# Reading a Binder Surface: An Antibody Fv on a Chromo Domain

The target is a chromo domain-containing protein from the fungus Mycena rosella, and the sequence shown may be only one domain of it. Chromo domains are best known for reading methylated lysines on histone tails.

Target sequence: MGTPNAAPGATDLRSAVEVESDNENDSDEEETGIEFFNGHRWESRRNLEFQVVWTDGDVTWEPLANVNDCAAMEEYLVHRNIDDPLLLSKHKFLINPALKATNA

The binder is an antibody Fv, a VH paired with a VL, with residues numbered sequentially along each chain.

Starting binder: VH: QVQLQESGPGLVKPSETLSLTCTVSGGSVSGFDLSWIRQPPGKGLEWIGYINKNGSTSYNPSLKSRVTISVDTAKNQFSLNLNSVTAADTAVYYCARDPSLLGDDDDDDDDVMVWGQGTPVTVSS VL: DIVMTQSPLSLPVTPGEPASMSCRSSQSRVRKYEINPVDWYLQKPGQSPQLLIYLIINRASGVSDRFSGSGSGTNFTLKISRVEAEDVGVYYCMQANPTRDTFGPGTKVDIK

This is the structural model for those sequences.
Amino acid sequence: MGTPNAAPGATDLRSAVEVESDNENDSDEEETGIEFFNGHRWESRRNLEFQVVWTDGDVTWEPLANVNDCAAMEEYLVHRNIDDPLLLSKHKFLINPALKATNA
Amino acid sequence: QVQLQESGPGLVKPSETLSLTCTVSGGSVSGFDLSWIRQPPGKGLEWIGYINKNGSTSYNPSLKSRVTISVDTAKNQFSLNLNSVTAADTAVYYCARDPSLLGDDDDDDDDVMVWGQGTPVTVSS
Amino acid sequence: DIVMTQSPLSLPVTPGEPASMSCRSSQSRVRKYEINPVDWYLQKPGQSPQLLIYLIINRASGVSDRFSGSGSGTNFTLKISRVEAEDVGVYYCMQANPTRDTFGPGTKVDIK
């Protein structure tokens, strides 16, 4: 029975501020954290999405607005030597193509 | 090759509903964002709205209370209804199909934006 | 609401020479990594508009490499490296926003 709902213990927010907290709130709230971005795609000319790997093991495609200004965004862009998401490839890209989003 | 063609009445009386249909041939409406745009005489382009590939709509806020965009997949068409028209709604109306950016890397006819030729609509009593 | 402006509104050009036009968005609050996707369209006389550039910098399929887009923040530029007679028409920028698309007023390009 793996760790079906262990991810809620993370103290992550789905917004811009991520705090590495010493307080013990993370286990009693239904919060999930972002582990890393596995890739990106232009869902449309109006919508850049990232494939997010969550600390609970879930993988979803999320629009830029949901994941803007977080540590995973910074790390993803730095690895691509890009400082502006505008410059991300218009072709879909996955670091690990074996990962499948549950909301694809 | 993909072609889009607008159809509907060229003359509509004030306070009535303008109904236009865009027919897609040589390609599909499914899997694409679909837009309506208009151009009043001698003026620039004005976006009316679009319906995305998942069926969600987004409309120009100045028109939102009067506009409906819908898709008929079986007929390979999408439509515009604009209620309660006035002379300010006189324009050439265009339909357009966005390129598919989610296609798997291969270039085909789906990677271009296609516009209809435009249909003039006059609102006059 | 977002207002797009374009400059110049009228641009007389000489074939063989470069040309440049600009577009500005009134968008006042932008989060660090939010982008305001901006497209460029050409409407040649008597024709439907056609997409030239999308997402600020990407040429649409079939568009000559004489056209290039650039910009950041609220200022965007379309350049034609070498004008040809067939480039005559009205150039519109458009800012895409999840809740609406907004066209600029257009830059009319004519051979002088």

The site mixes two characters. One part is charged: target R45 and R46 sit in a loop, with E43 on the neighbouring strand and K90 in another loop. The other is greasy: target W42, L64, L77, L86 and L87. In the starting model, VH D33, VH D98, VL D39 and VL D101 pair with the arginines, while VL Y33, I35, L55, I56 and I57 cover much of the greasy part.

No binding has been measured here: every structure and every outcome below is a computed prediction. Each design changes the template, the best-ranked version so far.

## 1. VL Y54F/D101A

What if two polar contacts go at once? VL Y54, a framework residue beside CDR-L2, hydrogen-bonds to target K90 and packs against it. VL D101, in CDR-L3, forms a salt bridge with target R46. Y54F removes a hydroxyl, and D101A removes a charge.

The design scores below the template, which stays. F54 still packs on K90 and adds R45, but A101 has no steady contact. The lost negative charge facing an arginine is a plausible cause, though the pair doesn't separate the two effects.

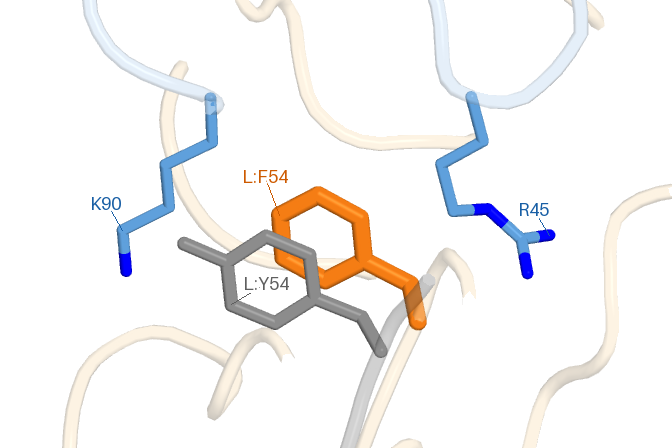
VL Y54F, with the old side chain in gray, the new one in orange and target R45 and K90 in blue. These views use one predicted model apiece and draw its polar contacts as dashes; a bond that most other predictions lack is treated as absent in the text.

## 2. VH D33Q/VL L55Q

Can glutamine stand in for both an acid and a greasy residue? VH D33, in CDR-H1, forms a salt bridge with target R46. VL L55, in CDR-L2, packs on target W42 and R45.

This design underperforms in silico by a wide margin, and the template is kept. The model doesn't place the complex reliably, so the new contacts can't be read. Glutamine carries no charge for R46 and is more polar than leucine against W42; either change, or both, could be responsible.

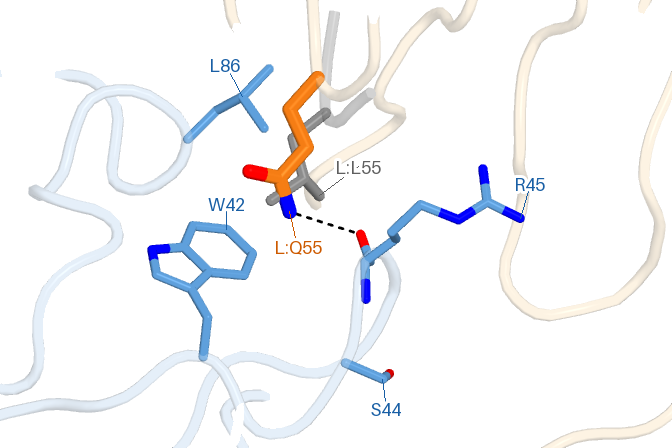
VL L55Q, drawn with target W42, S44, R45 and L86.

## 3. VH S100D

Does a residue that touches nothing matter? VH S100 sits in CDR-H3, already rich in aspartates, without a steady target contact. S100D adds one more negative charge.

The design outperforms the template in silico and replaces it. Yet D100 has no steady contact either. Small gains appear elsewhere: VL I35 reaches target P85, VL N58 reaches K90 and VL P98 reaches R46. The contacts don't really explain the result; longer-range attraction to the basic residues is only a possibility.

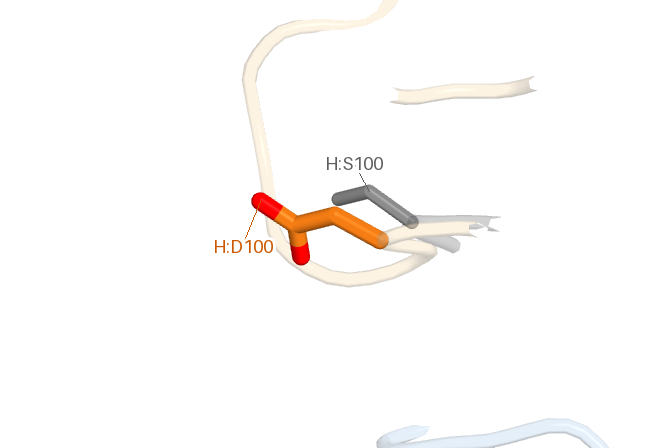
VH S100D, with no target residue close enough to be drawn.

## 4. VL P98W

Would a large aromatic ring find more to hold than a compact proline? VL P98, in CDR-L3, packs on target R46 in the new template.

With tryptophan, the design ranks lower, so the template is unchanged. W98 leaves R46 and packs on target N47 and P63 instead. The likely problem is size: the bulky ring gains new neighbours but gives up the arginine.

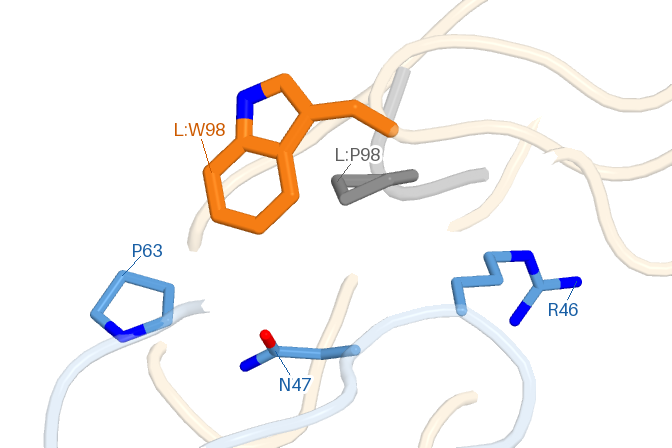
VL P98W, drawn with target R46, N47 and P63.

## 5. VL R31Y/I35L

How does CDR-L1 respond to two substitutions together? VL R31 hydrogen-bonds to the backbone of target A65 and packs on N68. VL I35 lies against target W42, L48, L64, P85 and L86. R31Y trades a positive charge for an aromatic ring; I35L keeps a greasy side chain but changes its shape.

The modelled interface improves, and this design becomes the template. Y31 keeps N68 but not the bond to A65, while L35 holds W42 and L64 and adds R46. Nearby, VL Y33 gains L64 and VL I56 gains L87, and the backbone of VL K32 bonds to N68. Better greasy cover may help, but the credit can't be divided between the two.

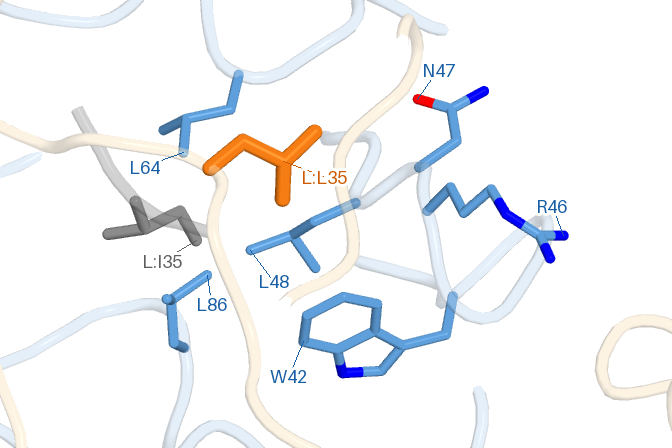
VL I35L, with the old binder laid onto the new pose and target W42, R46, N47, L48, L64 and L86 drawn.

## 6. VL T99V

What does a swap of similar size do where there is little to lose? VL T99, in CDR-L3, has no steady target contact. T99V replaces a hydroxyl with a methyl group.

The design ranks level with the template, which therefore stays. V99 has no steady contact either, which probably accounts for the flat result.

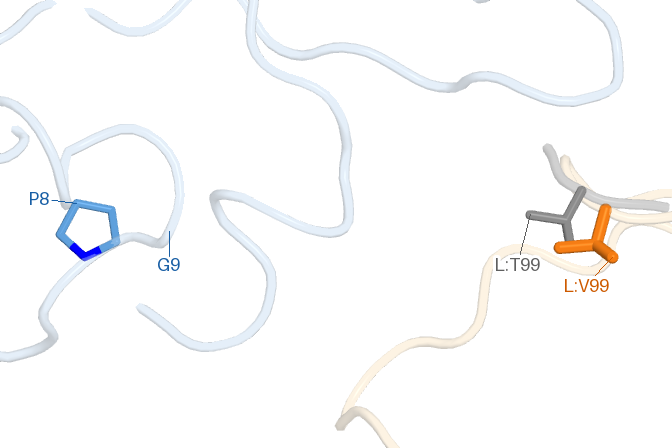
VL T99V, drawn with target P8 and G9.

## 7. VH D98W

Is charge the only way to engage an arginine? VH D98, in CDR-H3, forms salt bridges with both target R45 and R46. D98W removes the charge and offers a broad aromatic surface.

The prediction puts the two about even, and the template is retained. W98 packs on R45 but no longer engages R46. Aromatic packing on an arginine may roughly offset the lost salt bridges.

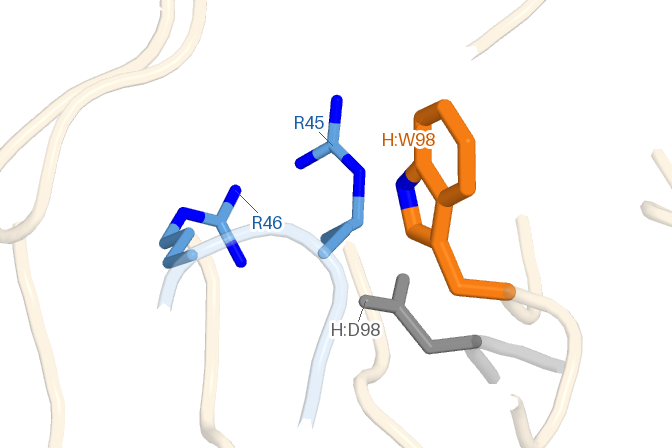
VH D98W, drawn with target R45 and R46.

## 8. VL Y31W

If a ring sits at VL position 31, should it be larger? Y31, in CDR-L1, packs on target N68. Y31W adds bulk and removes the hydroxyl.

The design comes out behind in the prediction, leaving the template in place. W31 still packs on N68, but the backbone of neighbouring VL K32 loses its hydrogen bond to that residue. The larger, less polar ring may simply suit polar N68 less well.

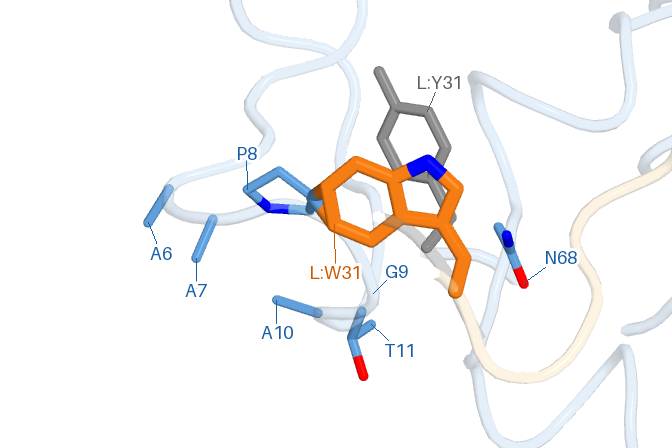
VL Y31W, drawn with target A6, A7, P8, G9, A10, T11 and N68.

## 9. VL P37T

Can a small polar side chain replace a proline beside a tryptophan? VL P37, in CDR-L1, packs on target W42. P37T introduces a hydroxyl.

This design scores above the template and takes its place. T37 keeps the packing on W42 and hydrogen-bonds to the backbone of target R45, while VL K32 loses its backbone bond to N68. The likely benefit is an added polar contact without loss of the greasy one.

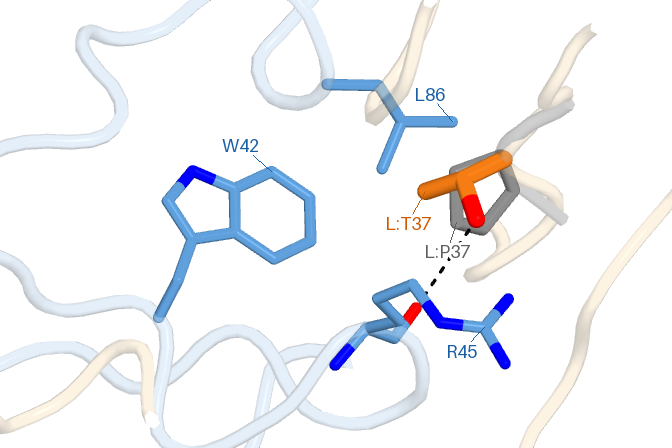
VL P37T, drawn with target W42, R45 and L86.

## 10. VL M94Q

Does another polar partner for R45 help? VL M94, in CDR-L3, only grazes that target residue. M94Q offers it an amide.

The design and the template score alike, so nothing carries forward. Q94 does hydrogen-bond to R45, and VL D39 packs on it as well. Since acidic residues already engage R45, an uncharged partner may add little.

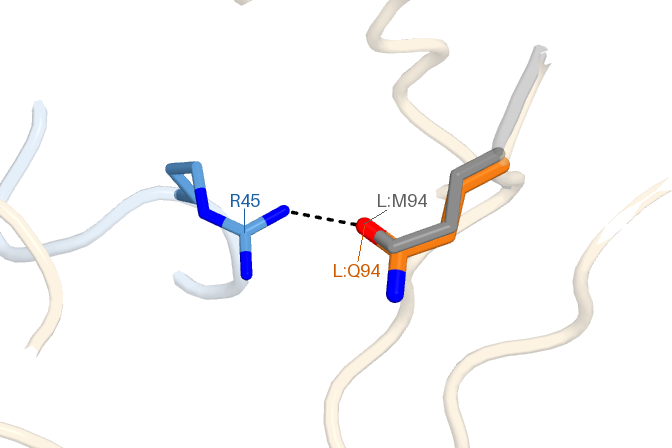
VL M94Q, drawn with target R45.

## 11. VL P98W, on the newer template

Does a changed CDR-L1 give this tryptophan a better home? VL P98 now makes only slight contact with target R46.

The design again ranks lower, and P98 stays. This time W98 packs on target A7 and P8, not on N47 and P63. That it lands in a different place in each model suggests the bulky ring has no well-suited spot here.

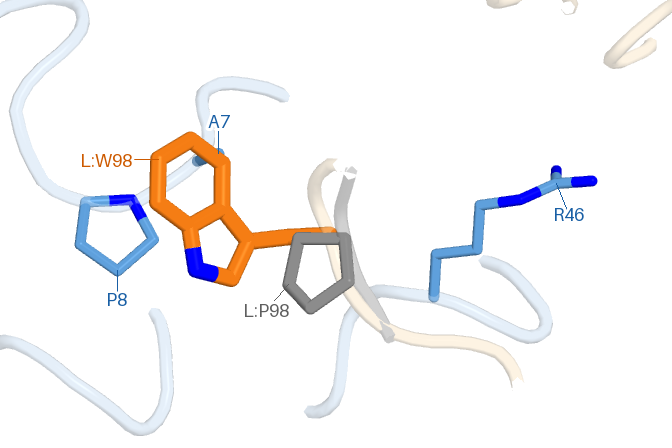
VL P98W, drawn with target A7, P8 and R46.

## 12. VL L55K

What does a positive charge do in CDR-L2? VL L55 packs on target W42 and R45. L55K keeps a long chain but ends it in a charge.

The modelled interface deteriorates sharply, and the template holds. K55 packs on W42 and K90 but leaves R45, and VL T37 loses its hydrogen bond to the R45 backbone. Repulsion from the basic residues nearby is the likely reason.

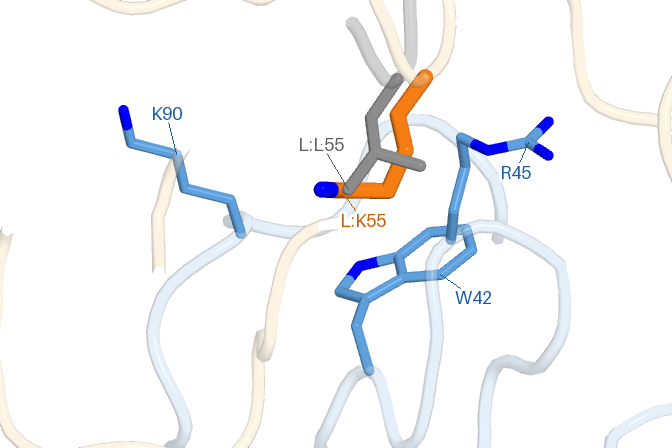
VL L55K, drawn with target W42, R45 and K90.

## 13. VH D98E

If the charge stays, does the length of its side chain matter? VH D98 bridges target R45 and R46. D98E adds one carbon to its reach.

The outcome is essentially unchanged, and so is the template. E98 keeps both salt bridges, and VL D39 gains packing on R45. The same charge meeting the same partners fits an even result.

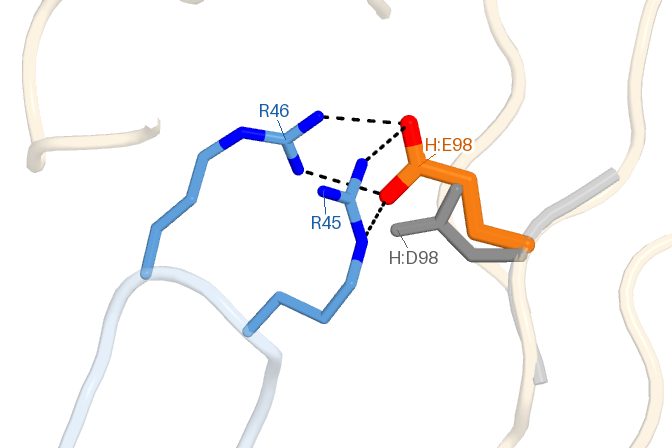
VH D98E, drawn with target R45 and R46.

## 14. VL Y54I

How much rests on the contact with K90? VL Y54 hydrogen-bonds to that target residue and packs on it. Y54I gives up both the ring and the hydroxyl.

The design matches the template in silico without displacing it. I54 packs on R45 instead of K90. The new greasy contact may make up for the old one, so the tyrosine seems replaceable.

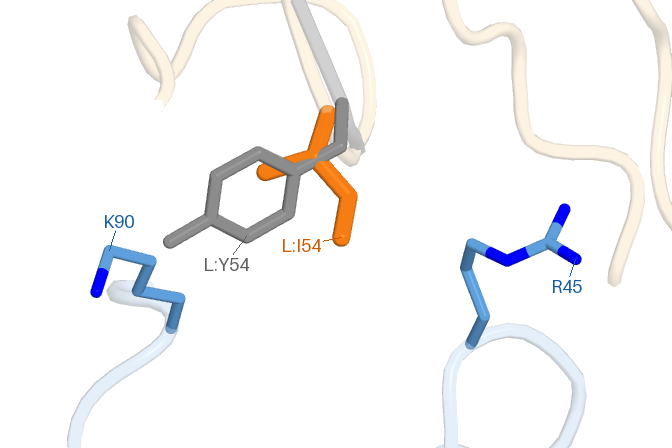
VL Y54I, drawn with target R45 and K90.

## 15. VL Y33R/N58K

Can two basic side chains serve here? VL Y33, in CDR-L1, packs on target L64, N68, M73, E74, L77 and P85 and hydrogen-bonds to E74. VL N58, in CDR-L2, packs on K90.

The design falls far below the template, which remains. R33 has no steady contact, whereas K58 keeps K90 and hydrogen-bonds to the backbone of L88. Losing the tyrosine's broad contact is the likelier cause, though N58K isn't tested alone.

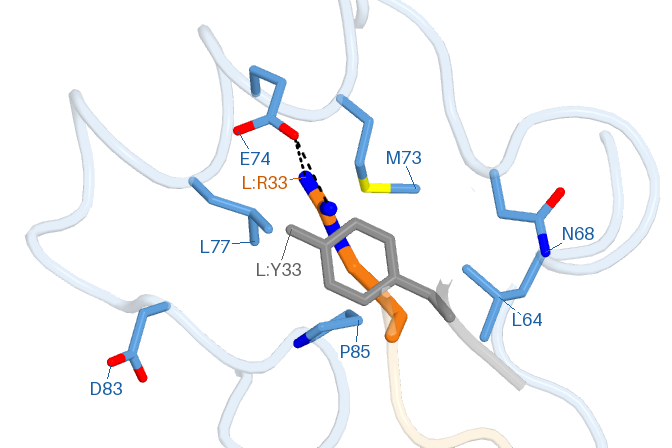
VL Y33R, drawn with target L64, N68, M73, E74, L77, D83 and P85.

## 16. VL I56S

Does the edge of the greasy surface need a greasy partner? VL I56, in CDR-L2, packs on target L87. I56S is smaller and polar.

The design underperforms the template in silico. S56 has no steady target contact, although VL K32 regains its backbone bond to N68. The lost greasy packing probably outweighs that gain.

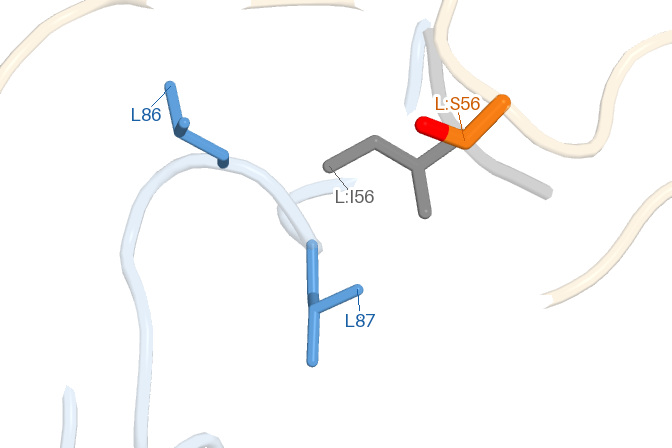
VL I56S, drawn with target L86 and L87.

## The overall best

The best-ranked design is the template from P37T. It carries VH S100D and VL R31Y/I35L/P37T, and is predicted to be far better than the start.

Final binder: VH: QVQLQESGPGLVKPSETLSLTCTVSGGSVSGFDLSWIRQPPGKGLEWIGYINKNGSTSYNPSLKSRVTISVDTAKNQFSLNLNSVTAADTAVYYCARDPDLLGDDDDDDDDVMVWGQGTPVTVSS VL: DIVMTQSPLSLPVTPGEPASMSCRSSQSRVYKYELNTVDWYLQKPGQSPQLLIYLIINRASGVSDRFSGSGSGTNFTLKISRVEAEDVGVYYCMQANPTRDTFGPGTKVDIK

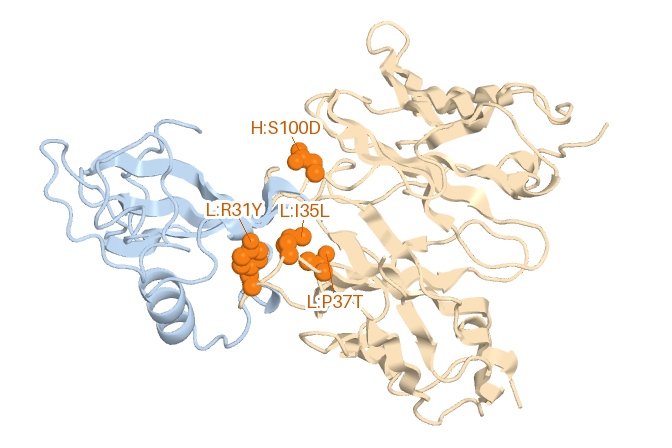
The whole final complex, with the target in pale blue, the binder in pale orange and the side chains that differ from the start as orange spheres.

## What this target wants from a binder

The predictions favor a greasy light-chain surface edged with acids. VL Y33 covers the most varied ground, so a large aromatic that can also hydrogen-bond looks worth keeping, though its only test came paired with N58K. VL L55 and I56 should stay greasy: lysine at 55 and serine at 56 each rank lower alone. Leucine at VL 35 and tyrosine at VL 31 arrive together, so their separate merits are unknown, but tryptophan at 31 does worse.

Around target R45 and R46, negative charge is a sensible default. VH 98 is tolerant, with aspartate, glutamate and tryptophan ranking about equally. VH D33 and VL D101 look worth keeping, but each was changed only alongside another residue. Threonine at VL 37 is favored for touching both W42 and the R45 backbone.

What should a designer avoid? Positive charge at VL 55, beside R45 and K90, and tryptophan at VL 98, which ranks lower on two templates. New polar contacts aren't automatically useful either, as M94Q shows. VL 54 appears flexible, since isoleucine there costs nothing in the prediction. Aspartate at VH 100 is favored too, but for reasons the contacts leave open.